Reading a minibinder's interface with a DUF6471 protein

The target is a DUF6471 domain-containing protein from Caulobacterales, or possibly one domain of it: MTIPVTPVAAAPRVIQKVPVKAILKAELKRRDMTYADLVACLAAQGVTETEANLRNKISRGAFTAAFFIQCLTAIGCDVVQIRPSAPASQE

The starting design is a minibinder of 67 residues: PNHGLPLERRMILRIFMRSGTVREVSVKEGAERDSPADRLLMRIFLDELTYNVRVRLTARTIEVPVQ

Co-folded model of the target and the binder:
Amino acid sequence: MTIPVTPVAAAPRVIQKVPVKAILKAELKRRDMTYADLVACLAAQGVTETEANLRNKISRGAFTAAFFIQCLTAIGCDVVQIRPSAPASQE
Amino acid sequence: PNHGLPLERRMILRIFMRSGTVREVSVKEGAERDSPADRLLMRIFLDELTYNVRVRLTARTIEVPVQ
């Protein structure tokens, strides 16, 4: 007996949670920056954000893409590199 | 600085594609999650990362009159 659990005719590729939280946290860690430092960097670019709101967004793991990019650029990360050492030949 | 007119803040986000084109998306600051613009931006970013080990991004905030 098979279990008809998924009534999903849904072909739409819903992009599941991307590890954007992990990317942001890794970049902060590489720069030895705290969330307070990130808030200061955002303020320097004219973006008002509280540390409490920042912590909430990060703990929930649901960023807007715009906020994610804004944070990266604020800390000086204008190049995102997901796979720093590709195993294949580099051409 | 702008005095006297109501302003809204918009973010101009640019993603530099490996093809050499630039995808530019303008979003209202404080826009809600899952807006059409946010979904498009995330899809463009993830698609580019699938084909490229490095993605260059810029973000700027501008103020525009609300009229």

The site combines a largely hydrophobic helical surface, including target Ala65, Ala66, Phe68 and Ile69, with a strand running from target Val79 to Gln81. The binder lays its helix and first strand against that surface and pairs its third strand with the target's strand. All structures and binding outcomes here are computed predictions, and none comes from an assay.

Each step is compared with the incumbent, the best design so far. Residues belong to the binder unless they are marked as the target's.

If p.Arg54Thr were made, would binding suffer? Yes, it is predicted to suffer. Arg54, on the third strand, rests against target Val79 and Gln81, and the threonine variant cannot be placed reliably on the target. A short side chain may fail to cover that surface in this design. The starting design stays the incumbent.

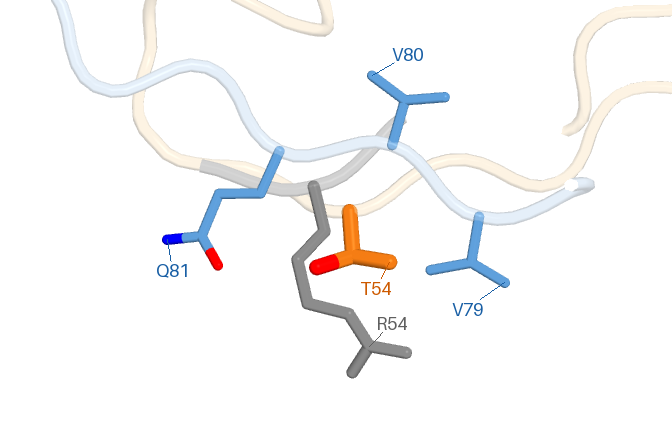
Close-up of p.Arg54Thr, with the old side chain in gray, the new one in orange and target Val79, Val80 and Gln81 in blue. The close-ups each come from a single predicted structure, whose polar contacts are dashed; the text counts only contacts that most of the models share.

If we make p.Val55Phe, do we lose affinity? Yes, predicted affinity falls. Val55 pairs with target Val80 through backbone hydrogen bonding, and the variant has no dependable bound structure. Phenylalanine offers the same backbone groups, so the likely trouble is a ring too bulky for the junction between the strands. We keep valine.

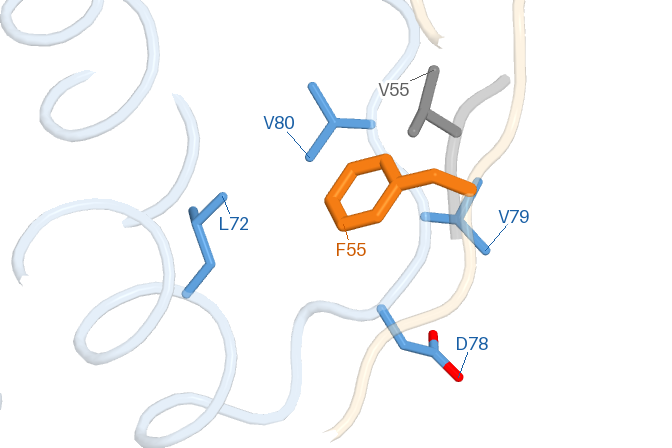
The change p.Val55Phe beside target Leu72, Asp78, Val79 and Val80.

Is p.Met11Ala/p.Val27Phe/p.Leu49Phe predicted to strengthen or weaken binding? To weaken it greatly. In the incumbent, Met11 on the first strand meets target Ala66 and Gln70, Val27 on the second grazes target Ala66, and Leu49 on the helix meets target Ile82. The variant's placement is uncertain and we drop it. Lost packing or added bulk could be responsible, but we cannot separate them.

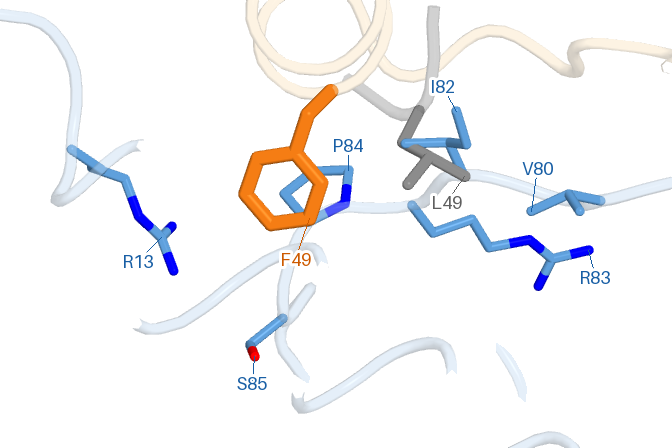
The change p.Leu49Phe near target Val80, Ile82, Arg83 and Pro84.

What is the binding outcome of p.Arg56Glu? A large predicted reduction. Arg56 lies against target Val79 from the third strand, and no convincing complex forms with glutamate. Reversing the charge close to target Asp78 plausibly introduces repulsion. Arginine stays.

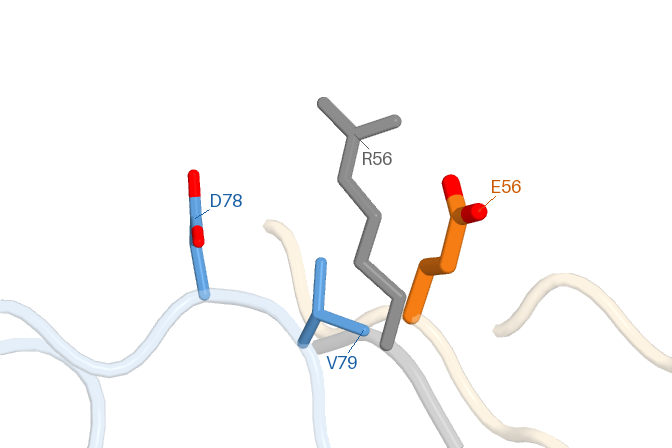
The change p.Arg56Glu with target Asp78 and Val79.

Suppose we are weighing an order for p.Arg33Asn/p.Leu46Arg/p.Val55Ala: does it bind better or worse than the incumbent? Far worse, by prediction. Loop residue Arg33 only brushes target Thr64, Leu46 on the helix meets target Ile15 and Val18, and Val55 pairs with target Val80. The variant finds no clear position and is set aside. A charge among hydrophobic neighbours could hurt, as could alanine's weaker preference for strands, though neither is tested alone.

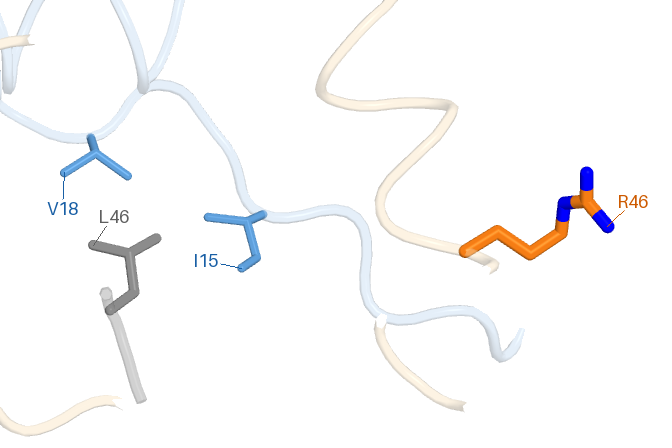
The change p.Leu46Arg, overlaid on the earlier design's pose, with target Ile15 and Val18.

Relative to the incumbent, is p.Val53Gly a tighter or a looser binder? Tighter, in the model. Val53, in the loop before the third strand, only skims target Val80 through Arg83. Gly53 forms a backbone hydrogen bond with target Ile82, and Ala59 gains contact with target Ile69. Glycine can adopt backbone angles that valine resists, which probably lets the strand pairing extend. This variant becomes the incumbent.

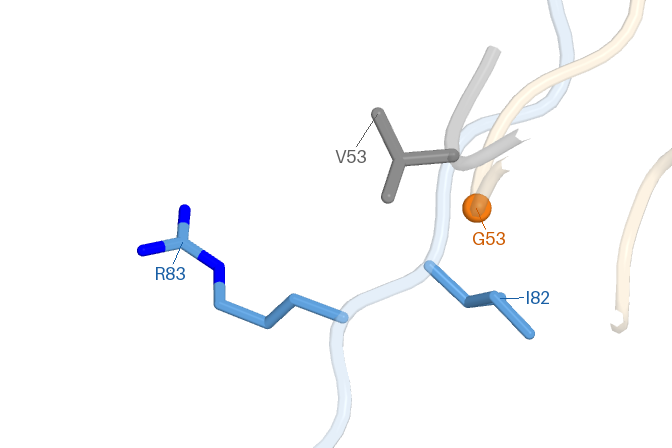
The change p.Val53Gly beside target Ile82 and Arg83.

Would binding suffer if p.Leu57Phe were made? No, it is predicted to improve. Leu57, on the third strand, sits against target Ile69, Leu72 and Asp78. Phenylalanine keeps these contacts and the backbone bond to target Asp78, and also reaches target Cys77, Val79 and Val80. The ring seems to fill the space between the target's helix and strand more fully. Among other shifts, Phe45 trades target Ile23 and Val80 for target Ile69, and Arg56 leaves target Val79. We carry Phe57 forward.

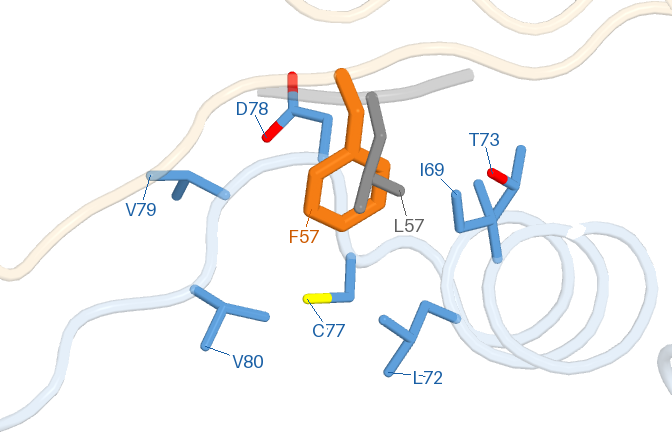
The change p.Leu57Phe among target Ile69, Leu72, Cys77, Asp78, Val79 and Val80.

Do we lose affinity by making p.Asp38Thr? Yes, computed affinity falls sharply. Asp38, on the binder's helix, touches target Thr64 and Ala65 and hydrogen-bonds to the backbone of target Ala65 and Ala66. A carboxylate suits the exposed amide groups at the start of a helix. Shorter, uncharged threonine probably cannot do that job, and the variant has no reliable placement. We keep Asp38.

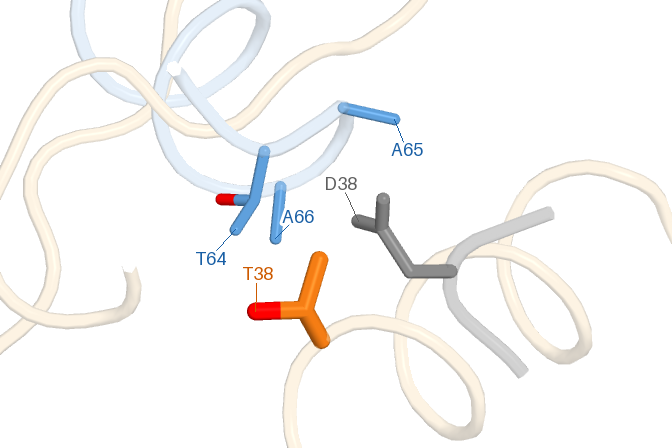
The change p.Asp38Thr, overlaid on the earlier design's pose, with target Thr64, Ala65 and Ala66.

Is p.Val55Ile expected to strengthen or weaken binding? Neither; predicted binding stays about the same. Isoleucine preserves the backbone bond with target Val80, while contacts elsewhere are both gained and lost. Like valine, it branches next to the backbone and favors strands, which may explain why it fits where phenylalanine does not. The incumbent stands.

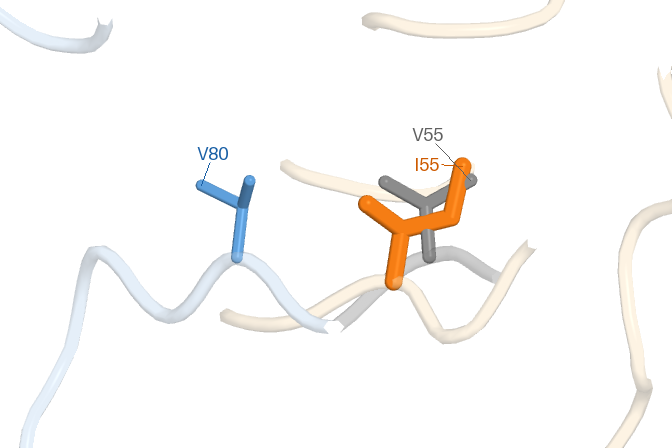
The change p.Val55Ile opposite target Val80.

What does p.Arg54Val do to binding? It brings no meaningful predicted shift. In this incumbent Arg54 rests only on target Gln81, and valine does the same, suggesting that length and charge are dispensable here. Asp38 loses some contact with target Ala65 and Ala66 without an evident net cost. Arg54 stays.

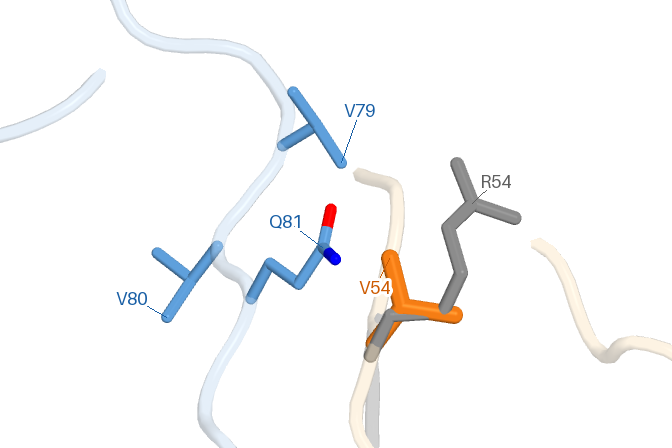
The change p.Arg54Val with target Val79, Val80 and Gln81.

If we ordered p.Met42Asn/p.Phe45Trp/p.Arg54Phe, should we expect better or worse binding? Worse; predicted binding drops. On the helix, Met42 contacts target Val20 and Ala65, whereas asparagine hardly reaches the latter. Trp45 keeps target Phe68 and Ile69 and adds target Val80, and Phe54 still meets target Gln81. Losing methionine's hydrophobic packing is a plausible cause, but it is not isolated, and Asp38 also loses contacts. We keep the incumbent.

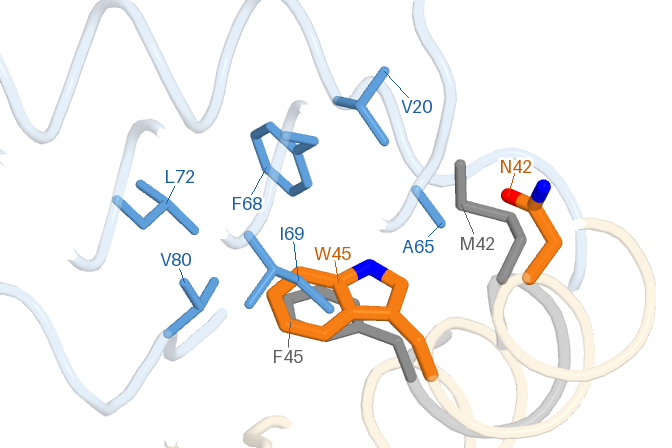
The changes p.Met42Asn/p.Phe45Trp among target Val20, Ala65, Phe68, Ile69 and Val80.

Does p.Asp34Pro make a tighter or a looser binder than the incumbent? A tighter one, by prediction. Asp34, in the loop before the helix, has no lasting target contact, and proline only grazes target Thr64. Proline may act by stiffening the loop, since contacts move elsewhere: Met11 gains target Ile69, Val27 gains target Ala66, and Glu29 hydrogen-bonds to target Gln70, while Leu13 and Arg33 give up contacts. Pro34 joins the incumbent.

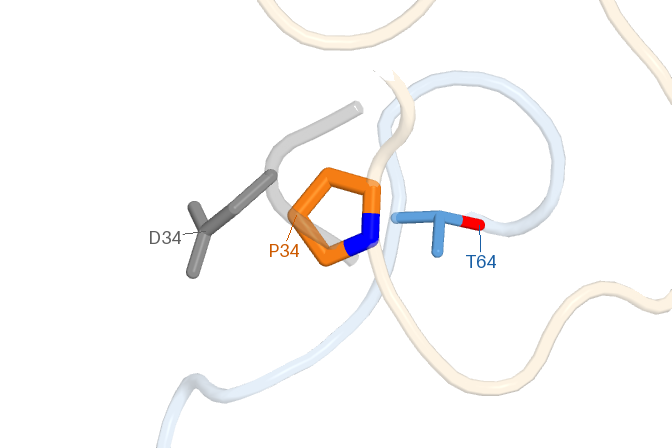
The change p.Asp34Pro beside target Thr64.

If p.Asp47Ile were made, would binding suffer? Yes, severely, according to the prediction. Asp47 is on the helix and makes no persistent contact with the target, yet the variant cannot be positioned with confidence. The contacts do not explain this result. Aspartate stays.

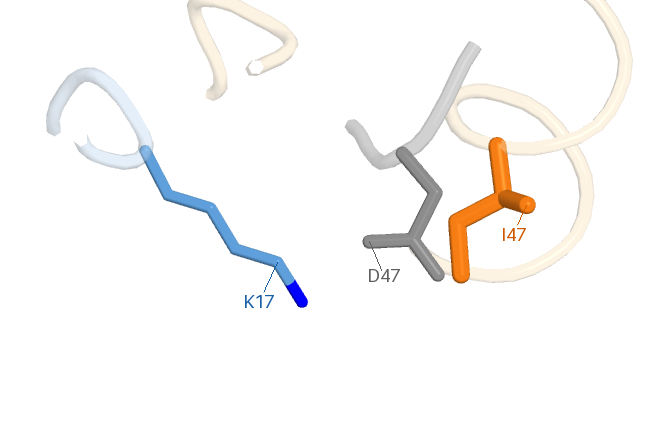
The change p.Asp47Ile, overlaid on the earlier design's pose, with target Lys17.

If we make p.Arg54Thr in the present incumbent, do we lose affinity? No, predicted affinity is kept. Threonine retains the contact with target Gln81 and adds a hydrogen bond to the backbone of target Val80. The same change is harmful in the starting design, so its effect depends on the rest of the binder; perhaps the strand is now better anchored. With no gain, the incumbent stands.

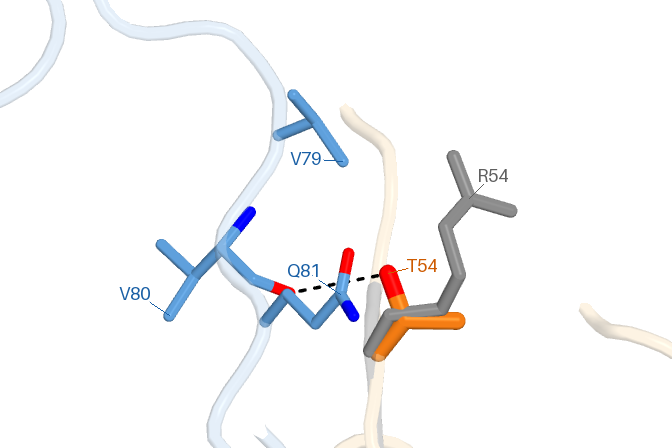
The change p.Arg54Thr alongside target Val79, Val80 and Gln81.

Is p.Val27Trp predicted to strengthen or weaken binding? To weaken it a great deal. Val27 sits against target Ala66, and tryptophan extends to target Ile69 as well. Meanwhile Met11 loses target Ala66, and Phe57 loses target Ile69 while picking up target Cys77. The large ring appears to displace its neighbours from useful packing. We keep valine.

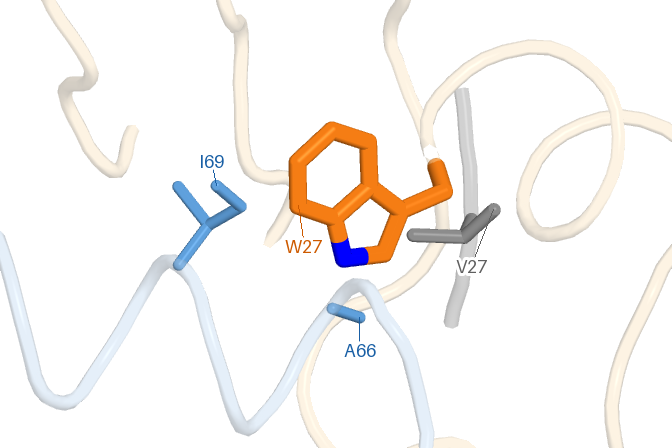
The change p.Val27Trp with target Ala66 and Ile69.

What is the binding outcome of p.Glu29Pro/p.Ala31Asp/p.Glu32Ser? A steep computed reduction. In this loop, Glu29 touches and hydrogen-bonds to target Gln70, while Ala31 and Glu32 lightly brush target Thr64. The variant gives no trustworthy complex and is dropped. Proline cannot supply glutamate's side-chain bond, but any of the three changes might disturb the loop.

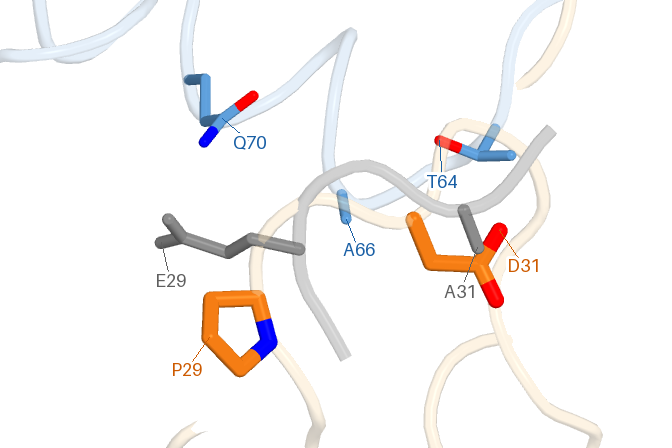
The changes p.Glu29Pro/p.Ala31Asp, overlaid on the earlier design's pose, with target Thr64, Ala66 and Gln70.

Were we to order p.Arg9Trp/p.Gly53His/p.Arg54Val, would it bind better or worse? Much worse, the model predicts. Trp9, on the first strand, loses arginine's hydrogen bond to the backbone of target Gln45, and His53 loses the pairing with target Ile82. The binder shifts, with Val54 now on target Ile82 and Thr50 pairing with target Val18. Since Val54 alone is tolerated in an earlier incumbent, suspicion falls on the other two changes. None is kept.

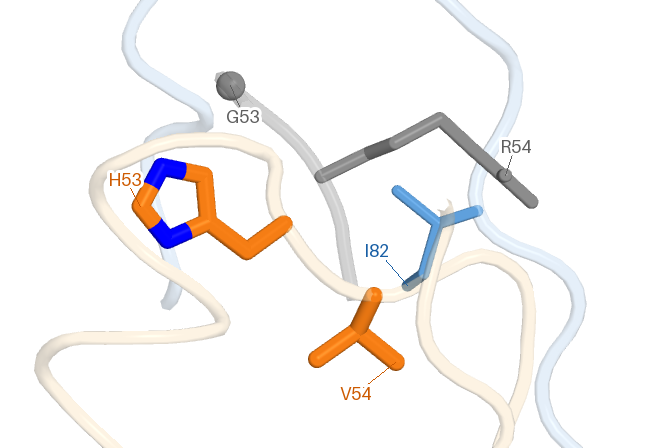
The changes p.Gly53His/p.Arg54Val near target Ile82, with the old binder overlaid on the new pose.

Compared with the incumbent, is p.Asp47Tyr tighter or looser? Far looser, by prediction. Again a residue without steady target contact is replaced, and no reliable complex results. Both isoleucine and tyrosine remove a negative charge, so a role in the binder's fold or a distant attraction to target Lys17 is conceivable, though the contacts establish neither. Asp47 remains.

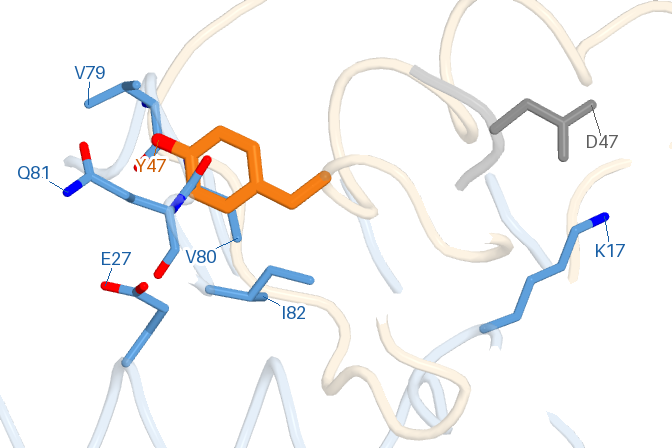
The change p.Asp47Tyr, overlaid on the earlier design's pose, with target Lys17, Glu27 and Val79 through Ile82.

Would binding suffer with p.Leu13Val/p.Thr50Gln/p.Tyr51Arg? No, it is predicted to improve. Val13, on the first strand, keeps leucine's contact with target Ile69. At the end of the helix, Thr50 skims target Ile15 and Lys17, whereas Gln50 skims target Pro12, Ile15, Gln16 and Val18. Arg51 gives up tyrosine's faint contact with target Arg83, and Leu41 takes over from Phe45 on target Ile69. These small shifts offer no clear explanation, and no single change can take the credit. All three are carried forward.

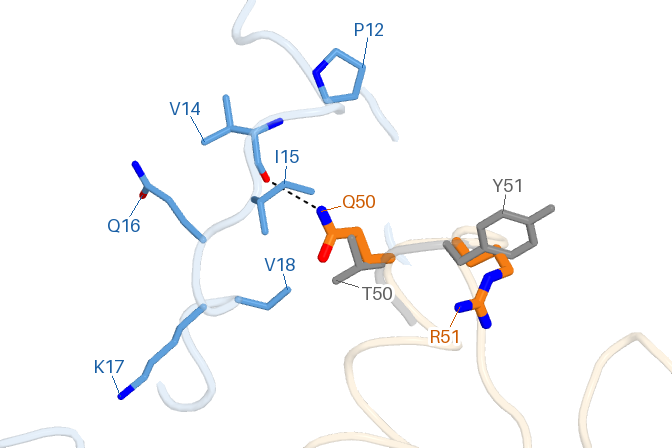
The changes p.Thr50Gln/p.Tyr51Arg near target Pro12 and Val14 through Val18.

The best design overall carries p.Leu13Val/p.Asp34Pro/p.Thr50Gln/p.Tyr51Arg/p.Val53Gly/p.Leu57Phe. It is predicted to bind far better than the starting design, and its interface is modelled with confidence.

Its sequence is: PNHGLPLERRMIVRIFMRSGTVREVSVKEGAERPSPADRLLMRIFLDELQRNGRVRFTARTIEVPVQ

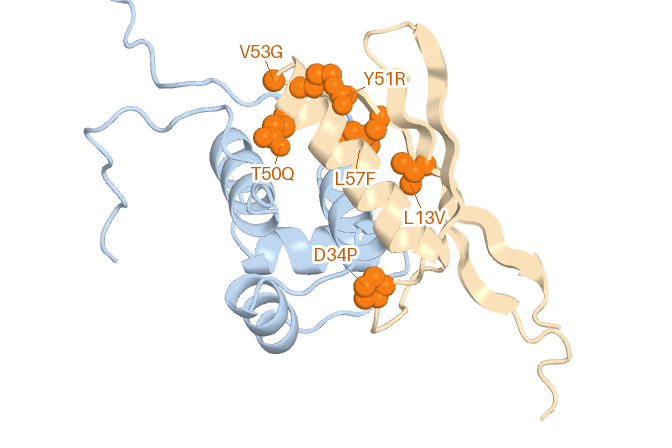
The whole final complex, with the target in pale blue, the binder in pale orange and side chains that differ from the start as orange spheres.

Against this target, the predictions favor a binder that combines strand pairing with well-fitted hydrophobic packing. Gly53, Val55 and Phe57 bond through their backbones to target Ile82, Val80 and Asp78, respectively. The preferred residues are glycine at 53, valine or isoleucine at 55, and phenylalanine at 57, while position 54 accepts valine or threonine in the later incumbents. Met11, Val13, Val27, Leu41, Met42 and Phe45 cover the target's helix from Ala65 to Gln70, and Leu46 and Leu49 extend the nonpolar surface toward target Val20, Ile23 and Ile82.

Around that core, the predictions favor aspartate at 38 against the start of the target's helix and proline at 34 in the preceding loop, with Glu29 reaching target Gln70. They argue against large rings at 27 and 55, glutamate at 56, and isoleucine or tyrosine in place of Asp47. Polar replacements at 42 and 46 also look risky, although that evidence comes only from combined changes.